Target, the bacterial toxin HicA: MTEKILGQMRREPTNVRFSALLKVCTQYFGEPRRSGTSHAVFKTPWPGDPRVNIQNDNGKAKAYQVRQVLQAIEKLTESQHAR

Starting minibinder: EEEEEEIEDQKEAIRNIKEDIKEQESEEDVVSMLIFTIVLIKNKEGAQELVVILRSLSKEILKELLEKIKENGVSNEFKIFMISKIEEIIKKQ

The two are predicted to dock like this:
Amino acid sequence: MTEKILGQMRREPTNVRFSALLKVCTQYFGEPRRSGTSHAVFKTPWPGDPRVNIQNDNGKAKAYQVRQVLQAIEKLTESQHAR
Amino acid sequence: EEEEEEIEDQKEAIRNIKEDIKEQESEEDVVSMLIFTIVLIKNKEGAQELVVILRSLSKEILKELLEKIKENGVSNEFKIFMISKIEEIIKKQ
Repeated sequence: MTEKILGQMRREPTNVRFSALLKVCTQYFGEPRRSGTSHAVFKTPWPGDPRVNIQNDNGKAKAYQVRQVLQAIEKLTESQHAR
Repeated sequence: EEEEEEIEDQKEAIRNIKEDIKEQESEEDVVSMLIFTIVLIKNKEGAQELVVILRSLSKEILKELLEKIKENGVSNEFKIFMISKIEEIIKKQ
């Protein structure tokens, strides 16, 4: 289900809804540590307590955050593969 | 090519982080955001752009960032570079 959203994130990072990005982040990183109508914060499994922050921009996600989430998912896959 | 595009994407993301840092309500959030940025660094130019931002941060934030990078073993090929630069910045303050 999120594969369709991931495809949109790659093709049109400037045209991704906040709710879609939230769904992707929830699937890959779990329930948000902090969540509201304006933003959400997710823990990651990496050392040092890095956290994903995504923000609601009038119903849409910020493009740079969409790109960061894609990079984080790629890195998550690489970390699991390297183990 | 692909490397040049990736460098520009990284620099843009880091520049946007500078603005978002000012909107964070706690130093813990700033540090976690910076760690996330470091984890995602793909090239030397991105690492160097982040150093520019770090120079404007308080000694307290920089020390906590350094501690988390060293103590918890942040996994990134630019980790050693970032540690060296953070230590340099703290020393000058």

The site combines a HicA helix (Tyr64 to Lys75), strand residues (Arg51 to Gln55) and a loop (Trp46 to Pro50). All structures and binding effects here are computational predictions, not laboratory findings. Replacements are always in the binder, and each round is compared with the reference, the best design so far.

What does p.Lys42Arg + p.Ser75Thr do? In the binder's loops, Lys42 meets HicA's Gln71 and Glu74, while the Ser75 backbone hydrogen-bonds to HicA's Lys75. Predicted affinity rises, making this the reference. Arg42 keeps the Glu74 salt bridge and Thr75 has no steady contact. New packing elsewhere, on HicA's Tyr64 and Gly48, may explain the gain.

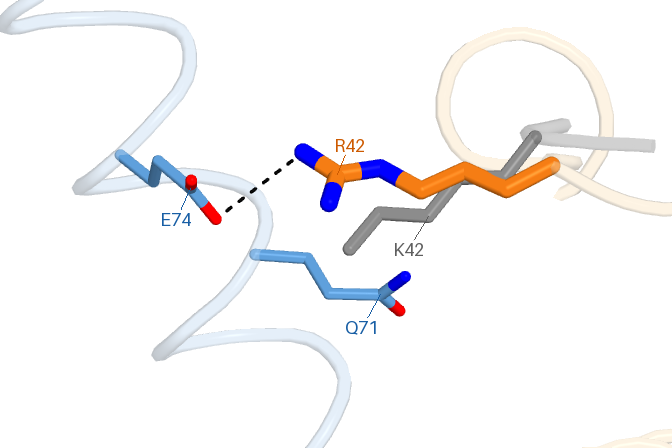
p.Lys42Arg beside HicA's Gln71 and Glu74, with the old side chain gray, the new orange and target residues blue. These views use one predicted model apiece and draw its polar contacts as dashes; some don't hold up in repeat predictions, and the text doesn't count them.

How does p.Gln10Glu + p.Ala13Gly fare? On helix 1, Gln10 has no steady partner and Ala13 rests on HicA's Tyr64. Predicted affinity holds level, so the reference stays. Gly13 only grazes the ring, suggesting that alanine's methyl is dispensable.

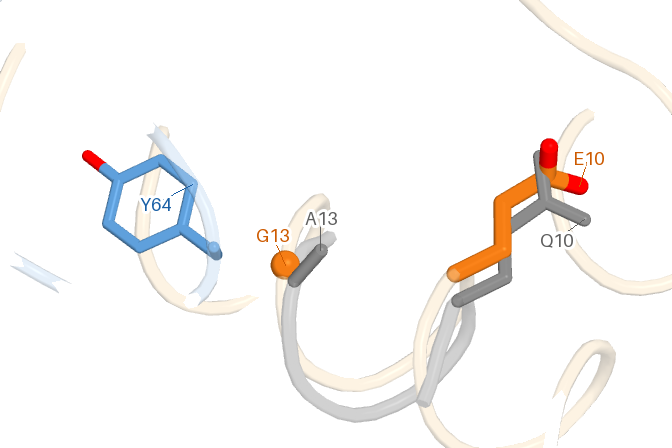
p.Gln10Glu + p.Ala13Gly with HicA's Tyr64.

What about p.Ala13Ile + p.Asn16Leu + p.Met33Phe + p.Leu40Tyr? Ala13 and Asn16 lie against HicA's Tyr64; on helix 2, Met33 brushes HicA's Arg51 and Tyr64, and Leu40 meets its Gln68 and Gln71. Predicted affinity falls sharply, with no reliable placement of the binder. The added bulk may crowd the target helix.

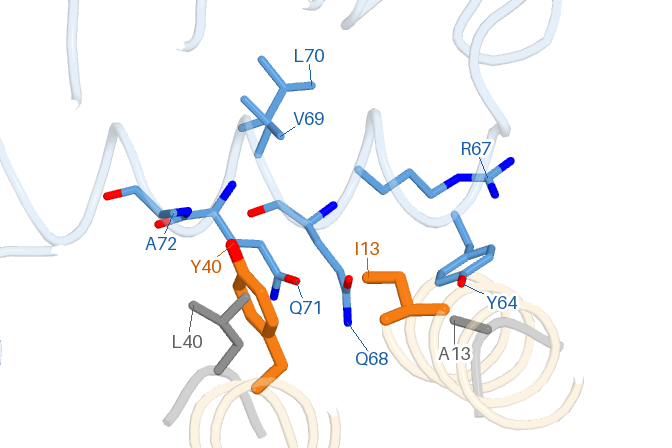
p.Ala13Ile + p.Leu40Tyr laid onto the reference pose, near HicA's Tyr64, Gln68 and Gln71.

What follows from p.Ile35His + p.Phe36Met? Both helix 2 residues touch HicA's Pro50, and Phe36 also reaches its Arg51, Val52, Gln68 and Ala72. The pair is predicted to diminish binding. The pose shifts: Met36 loses Arg51 and Ala72, and binder Ala13 and Asn16 leave Tyr64. His35 still meets Pro50, but its polar ring may suit that nonpolar surface poorly.

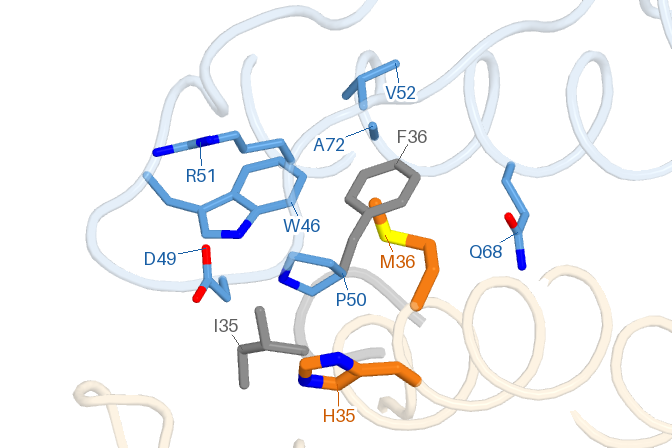
p.Ile35His + p.Phe36Met around HicA's Pro50, Arg51 and Val52.

Does p.Phe36Leu + p.Val39Met + p.Glu71Ala matter? Phe36 covers that same patch, Val39 touches HicA's Pro50 and Lys75, and Glu71 on helix 4 skims the target loop. Predicted affinity hardly moves, and the reference stands. Leu36 retains Pro50 and Val52 while Met39 reaches HicA's Trp46, perhaps offsetting lost packing and the loss of binder Arg42's salt bridge.

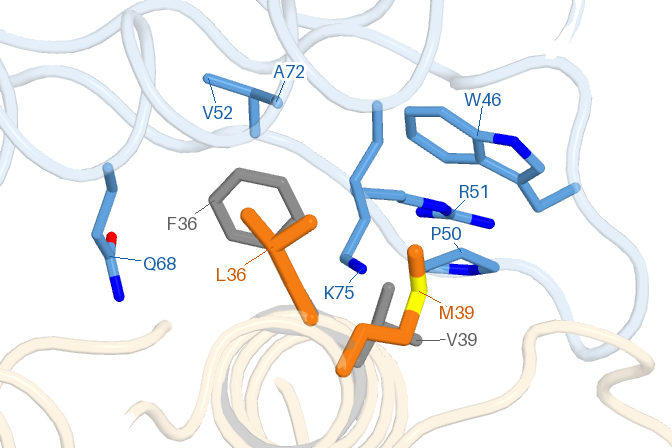
p.Phe36Leu + p.Val39Met with HicA's Trp46, Pro50 and Val52.

Where does p.Ile17Glu + p.Leu40Val lead? Ile17, on helix 1, packs against HicA's Tyr64, and Leu40 against its Gln68 and Gln71. Predicted affinity falls steeply, leaving the pose uncertain. Glutamate puts charge where a nonpolar side chain covered the ring, and valine has less reach; either could be responsible.

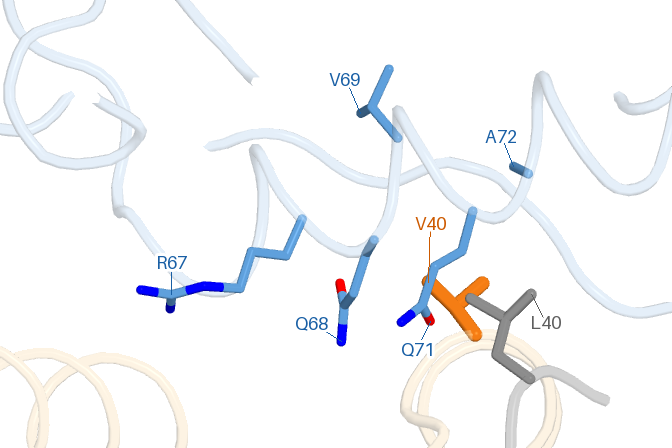
p.Leu40Val near HicA's Gln68 and Gln71.

And p.Ile17Glu + p.Asp29Ile + p.Leu40Phe? Alongside those Ile17 and Leu40 contacts, Asp29 on helix 2 forms a salt bridge with HicA's Arg34. The set is predicted to diminish binding greatly, and no dependable pose emerges. Isoleucine cannot pair with arginine's charge, though the other replacements may matter as much.

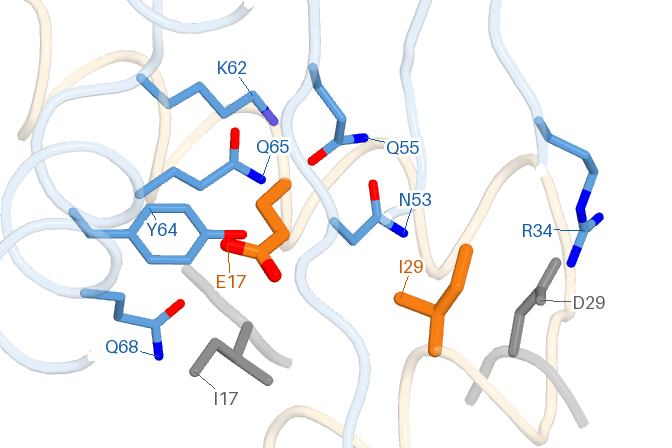
p.Ile17Glu + p.Asp29Ile laid onto the reference pose, with HicA's Arg34 and Tyr64.

What comes of p.Ser32Asp + p.Val39Ile + p.Asn72Leu? Ser32 on helix 2 hydrogen-bonds to HicA's Arg51, Val39 touches its Pro50 and Lys75, and loop residue Asn72 bonds to its Pro47 backbone. Predicted affinity falls a long way, without a trustworthy pose. Leucine's side chain cannot hydrogen-bond, and Asp32 may be repelled by HicA's Asp49.

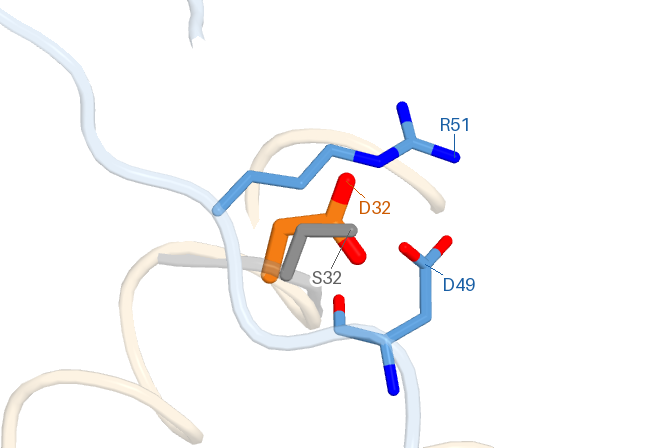
p.Ser32Asp laid onto the reference pose, beside HicA's Asp49 and Arg51.

How about p.Ile17Gln + p.Glu23Phe + p.Ser32Thr? Ile17 meets HicA's Tyr64, Glu23 on helix 1 hydrogen-bonds to its Gln55, and Ser32 to its Arg51. A large fall in affinity is predicted, and the placement is unresolved. Threonine keeps a hydroxyl, so its extra methyl may not fit, but the changed polarity at 17 and 23 could also be responsible.

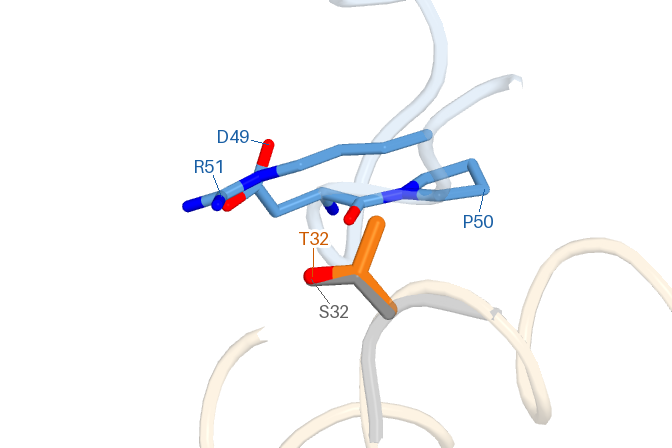
p.Ser32Thr laid onto the reference pose, with HicA's Asp49, Pro50 and Arg51.

What happens with p.Ser32Glu + p.Val39Met + p.Arg42Lys? These residues contact HicA's Arg51, Pro50 and Lys75, and Glu74, respectively. Predicted affinity falls heavily, with no convincing pose. Met39 and Lys42 have each appeared in well-placed designs, so suspicion rests on Glu32, possibly too large for serine's spot.

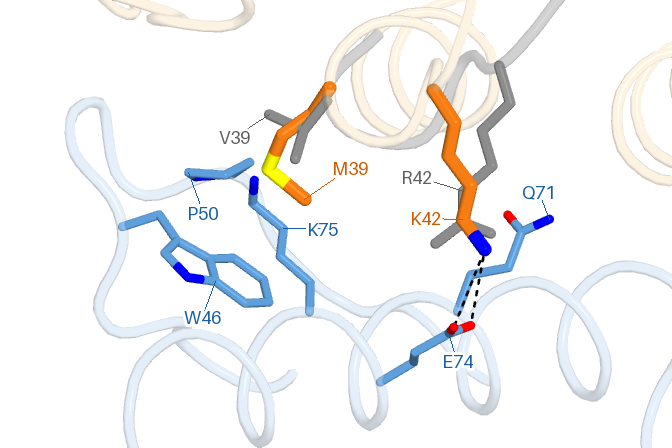
p.Val39Met + p.Arg42Lys with HicA's Pro50, Glu74 and Lys75.

Does p.Asp9Ile + p.Glu23Lys + p.Ile83Leu change things? Asp9 on helix 1 forms a salt bridge with HicA's Arg67, Glu23 bonds to its Gln55, and Ile83 has no steady contact. Predicted affinity is about the same, so the reference remains. Ile9 still packs on Arg67, suggesting that the charge pairing is optional, while Lys23 sits near HicA's like-charged Lys62.

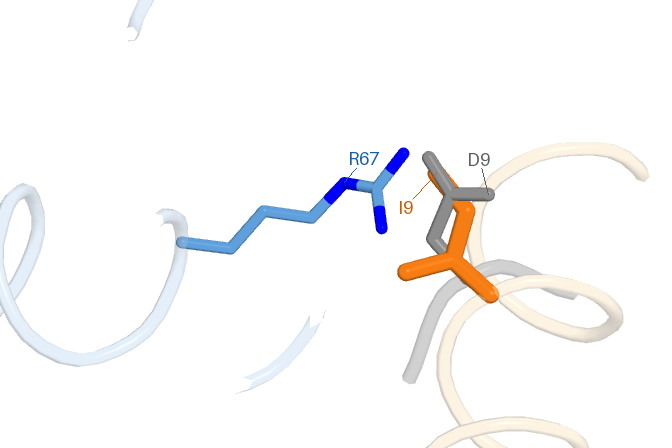
p.Asp9Ile against HicA's Arg67.

What does p.Asp9Ile + p.Gln10Glu + p.Phe36Leu bring? Asp9 pairs with HicA's Arg67, Gln10 lacks a partner, and Phe36 spans the patch around HicA's Pro50. The combination is predicted to boost binding and becomes the reference. Ile9 packs on Arg67, Leu36 on Pro50, Arg51 and Val52, and binder Met33 now meets HicA's Asn53. Each replacement appeared in a neutral round, so none earns sole credit.

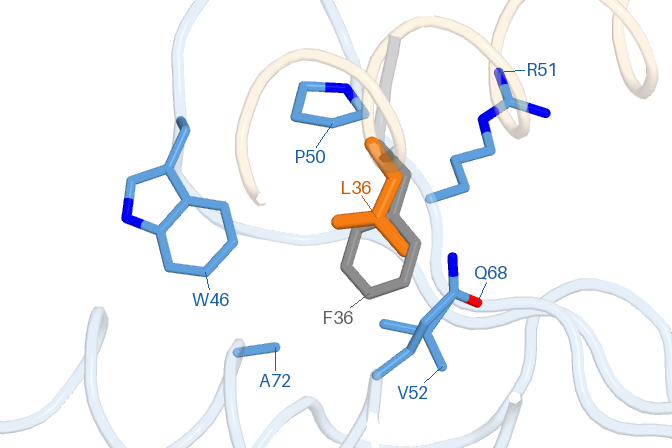
p.Phe36Leu with HicA's Pro50, Arg51 and Val52.

How does p.Glu28Leu + p.Asp29Glu + p.Ile35Val turn out? On helix 2, Glu28 and Asp29 form salt bridges with HicA's Arg51 and Arg34, and Ile35 touches its Pro50. Predicted affinity falls markedly. Val35 keeps Pro50, but Leu28 and Glu29 lose steady contact, so the missing salt bridges are a likely cause. Even glutamate, with aspartate's charge, does not keep the pairing here.

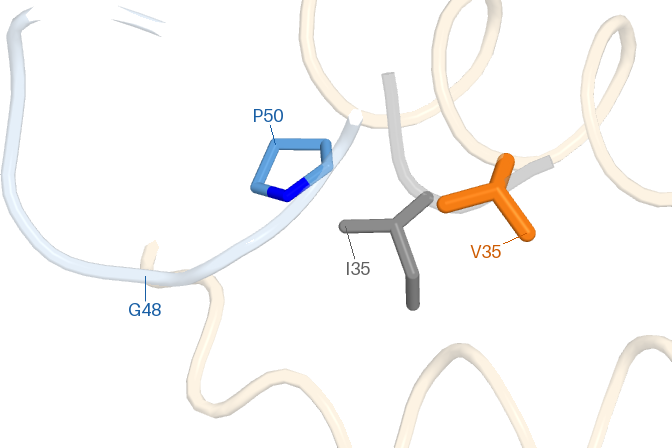
p.Ile35Val beside HicA's Gly48 and Pro50.

What of p.Ile9Leu + p.Glu23Gln + p.Leu40Phe? Ile9 rests on HicA's Arg67, Glu23 now only brushes its Gln55, and Leu40 meets its Gln68 and Gln71. These are predicted to diminish binding substantially. Phe40 reaches HicA's Trp46, Gln71, Ala72 and Lys75, yet Leu9 loosens and hydrogen bonds to HicA's Asn53 and Pro47 disappear. The ring may gain packing at the expense of fit elsewhere.

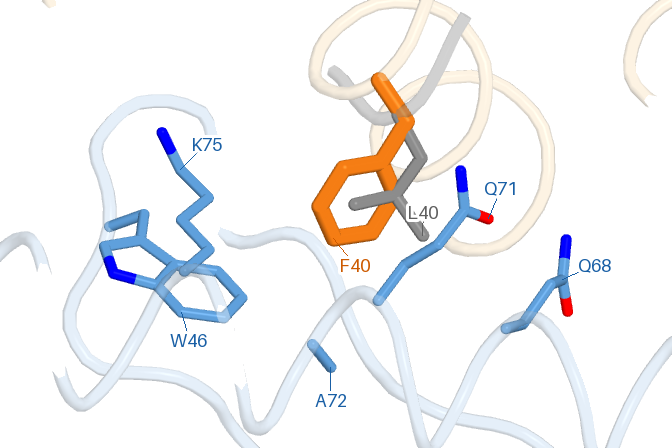
p.Leu40Phe among HicA's Trp46, Gln71, Ala72 and Lys75.

Does p.Asn16Glu + p.Asn76Ser make a difference? Asn16 lies against HicA's Tyr64, and loop residue Asn76 has no steady partner. Predicted affinity stays level, as does the reference. Glu16 keeps the ring contact, so this position apparently tolerates charge.

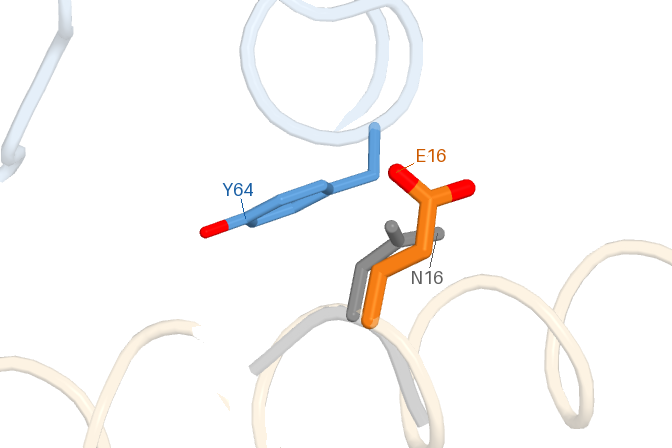
p.Asn16Glu beside HicA's Tyr64.

What results from p.Ile17Leu + p.Ile35Leu? The isoleucines pack on HicA's Tyr64 and Pro50, respectively. Little change in affinity is predicted, and the reference is kept. Leu17 only skims Tyr64, while Leu35 adds HicA's Gly48. Preserving nonpolar character and size probably makes both tolerable.

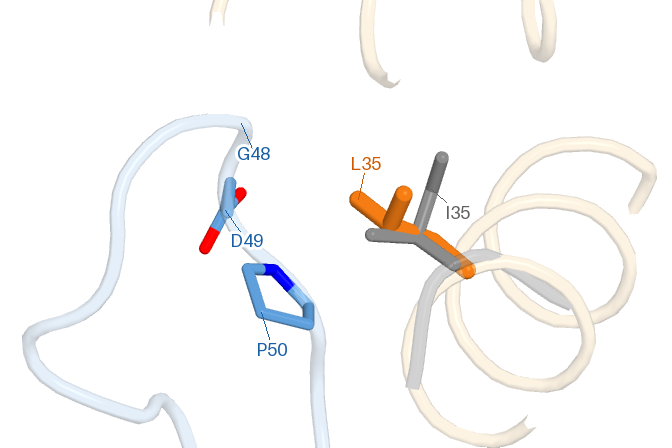
p.Ile35Leu with HicA's Gly48 and Pro50.

And p.Ala13Phe + p.Asp29Glu + p.Glu71Met + p.Asn72Thr? Ala13 touches HicA's Tyr64, Asp29 pairs with its Arg34, Glu71 grazes its loop, and Asn72 bonds to its Pro47. Predicted affinity falls drastically, and the pose is unreliable. Crowding by Phe13 is plausible, as is the loss of polar contacts at 29 or 72.

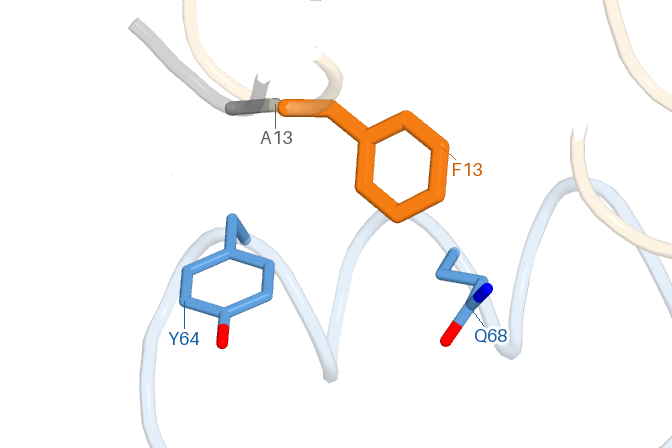
p.Ala13Phe near HicA's Tyr64 and Gln68.

What is the effect of p.Ile35Met + p.Glu71Arg? Ile35 sits on HicA's Pro50, and Glu71 lightly touches its Pro47 and Gly48. Predicted affinity is essentially unchanged, and the reference holds. Met35 keeps Pro50 and both new residues pack on Gly48, contact that seems to add little.

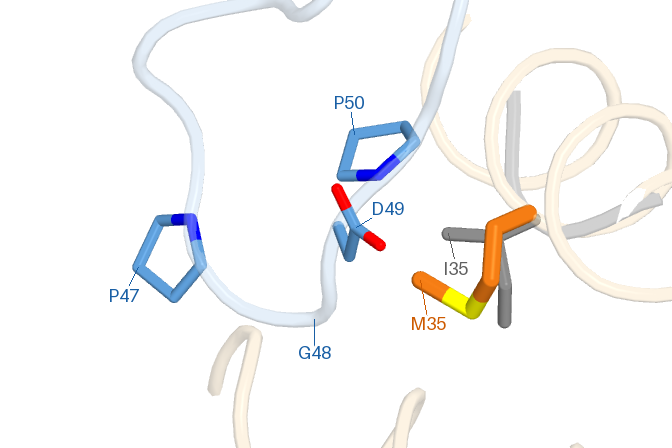
p.Ile35Met with HicA's Gly48 and Pro50.

How does p.Glu1Ser + p.Asn16Glu + p.Val39Met + p.Glu67Lys perform? Glu1 and Glu67 have no steady partners, Asn16 meets HicA's Tyr64, and Val39 its Lys75. Predicted affinity rises strongly, giving a new reference. Glu16 keeps Tyr64, Met39 packs on HicA's Trp46 and Pro50, and binder Leu40 and Val74 gain its Lys75 and Trp46, respectively. This nonpolar cluster may help, but Met39 brought no gain in earlier combinations, and the contacts reveal no role for Ser1 or Lys67.

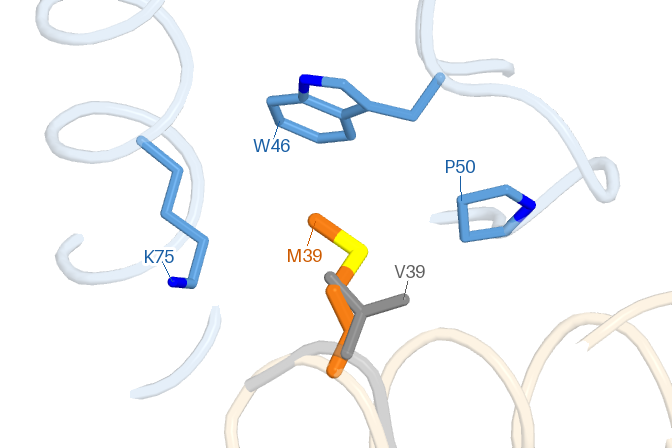
p.Val39Met with HicA's Trp46, Pro50 and Lys75.

That design is the best overall, with predicted binding far above the start. It carries p.Glu1Ser + p.Asp9Ile + p.Gln10Glu + p.Asn16Glu + p.Phe36Leu + p.Val39Met + p.Lys42Arg + p.Glu67Lys + p.Ser75Thr.

Its sequence: SEEEEEIEIEKEAIREIKEDIKEQESEEDVVSMLILTIMLIRNKEGAQELVVILRSLSKEILKELLKKIKENGVTNEFKIFMISKIEEIIKKQ

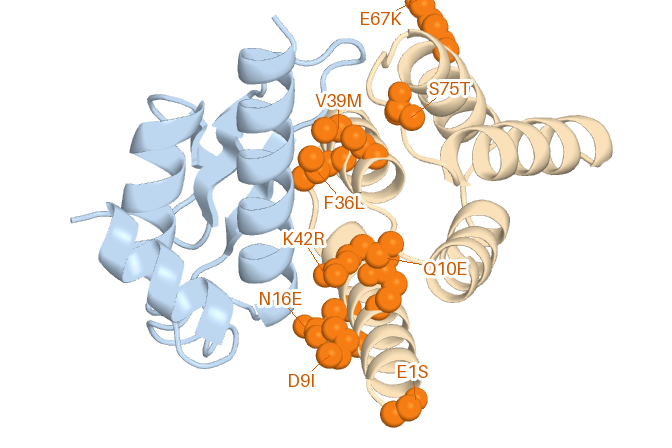
The final complex, HicA pale blue and binder pale orange, with side chains that differ from the start as orange spheres.

The predictions favor medium-sized nonpolar side chains along binder helix 2: isoleucine, leucine or methionine at 35, leucine at 36 and methionine at 39, covering HicA's Trp46, Pro50 and Val52, with Leu40 against the target helix. Around HicA's Tyr64, they favor a small residue at 13 and a nonpolar one at 17, while binder Asp20 hydrogen-bonds to the tyrosine and pairs with HicA's Lys62. Binder Glu28, Asp29 and a small Ser32 all meet HicA's Arg51 in the final model, and binder Asn72 holds the target's Pro47 backbone.

They disfavor bulk at 13, polar residues at 17, anything larger than serine at 32, and replacing Asp29, Leu40 or Asn72. Since every replacement came with others, these are patterns across combinations rather than isolated effects.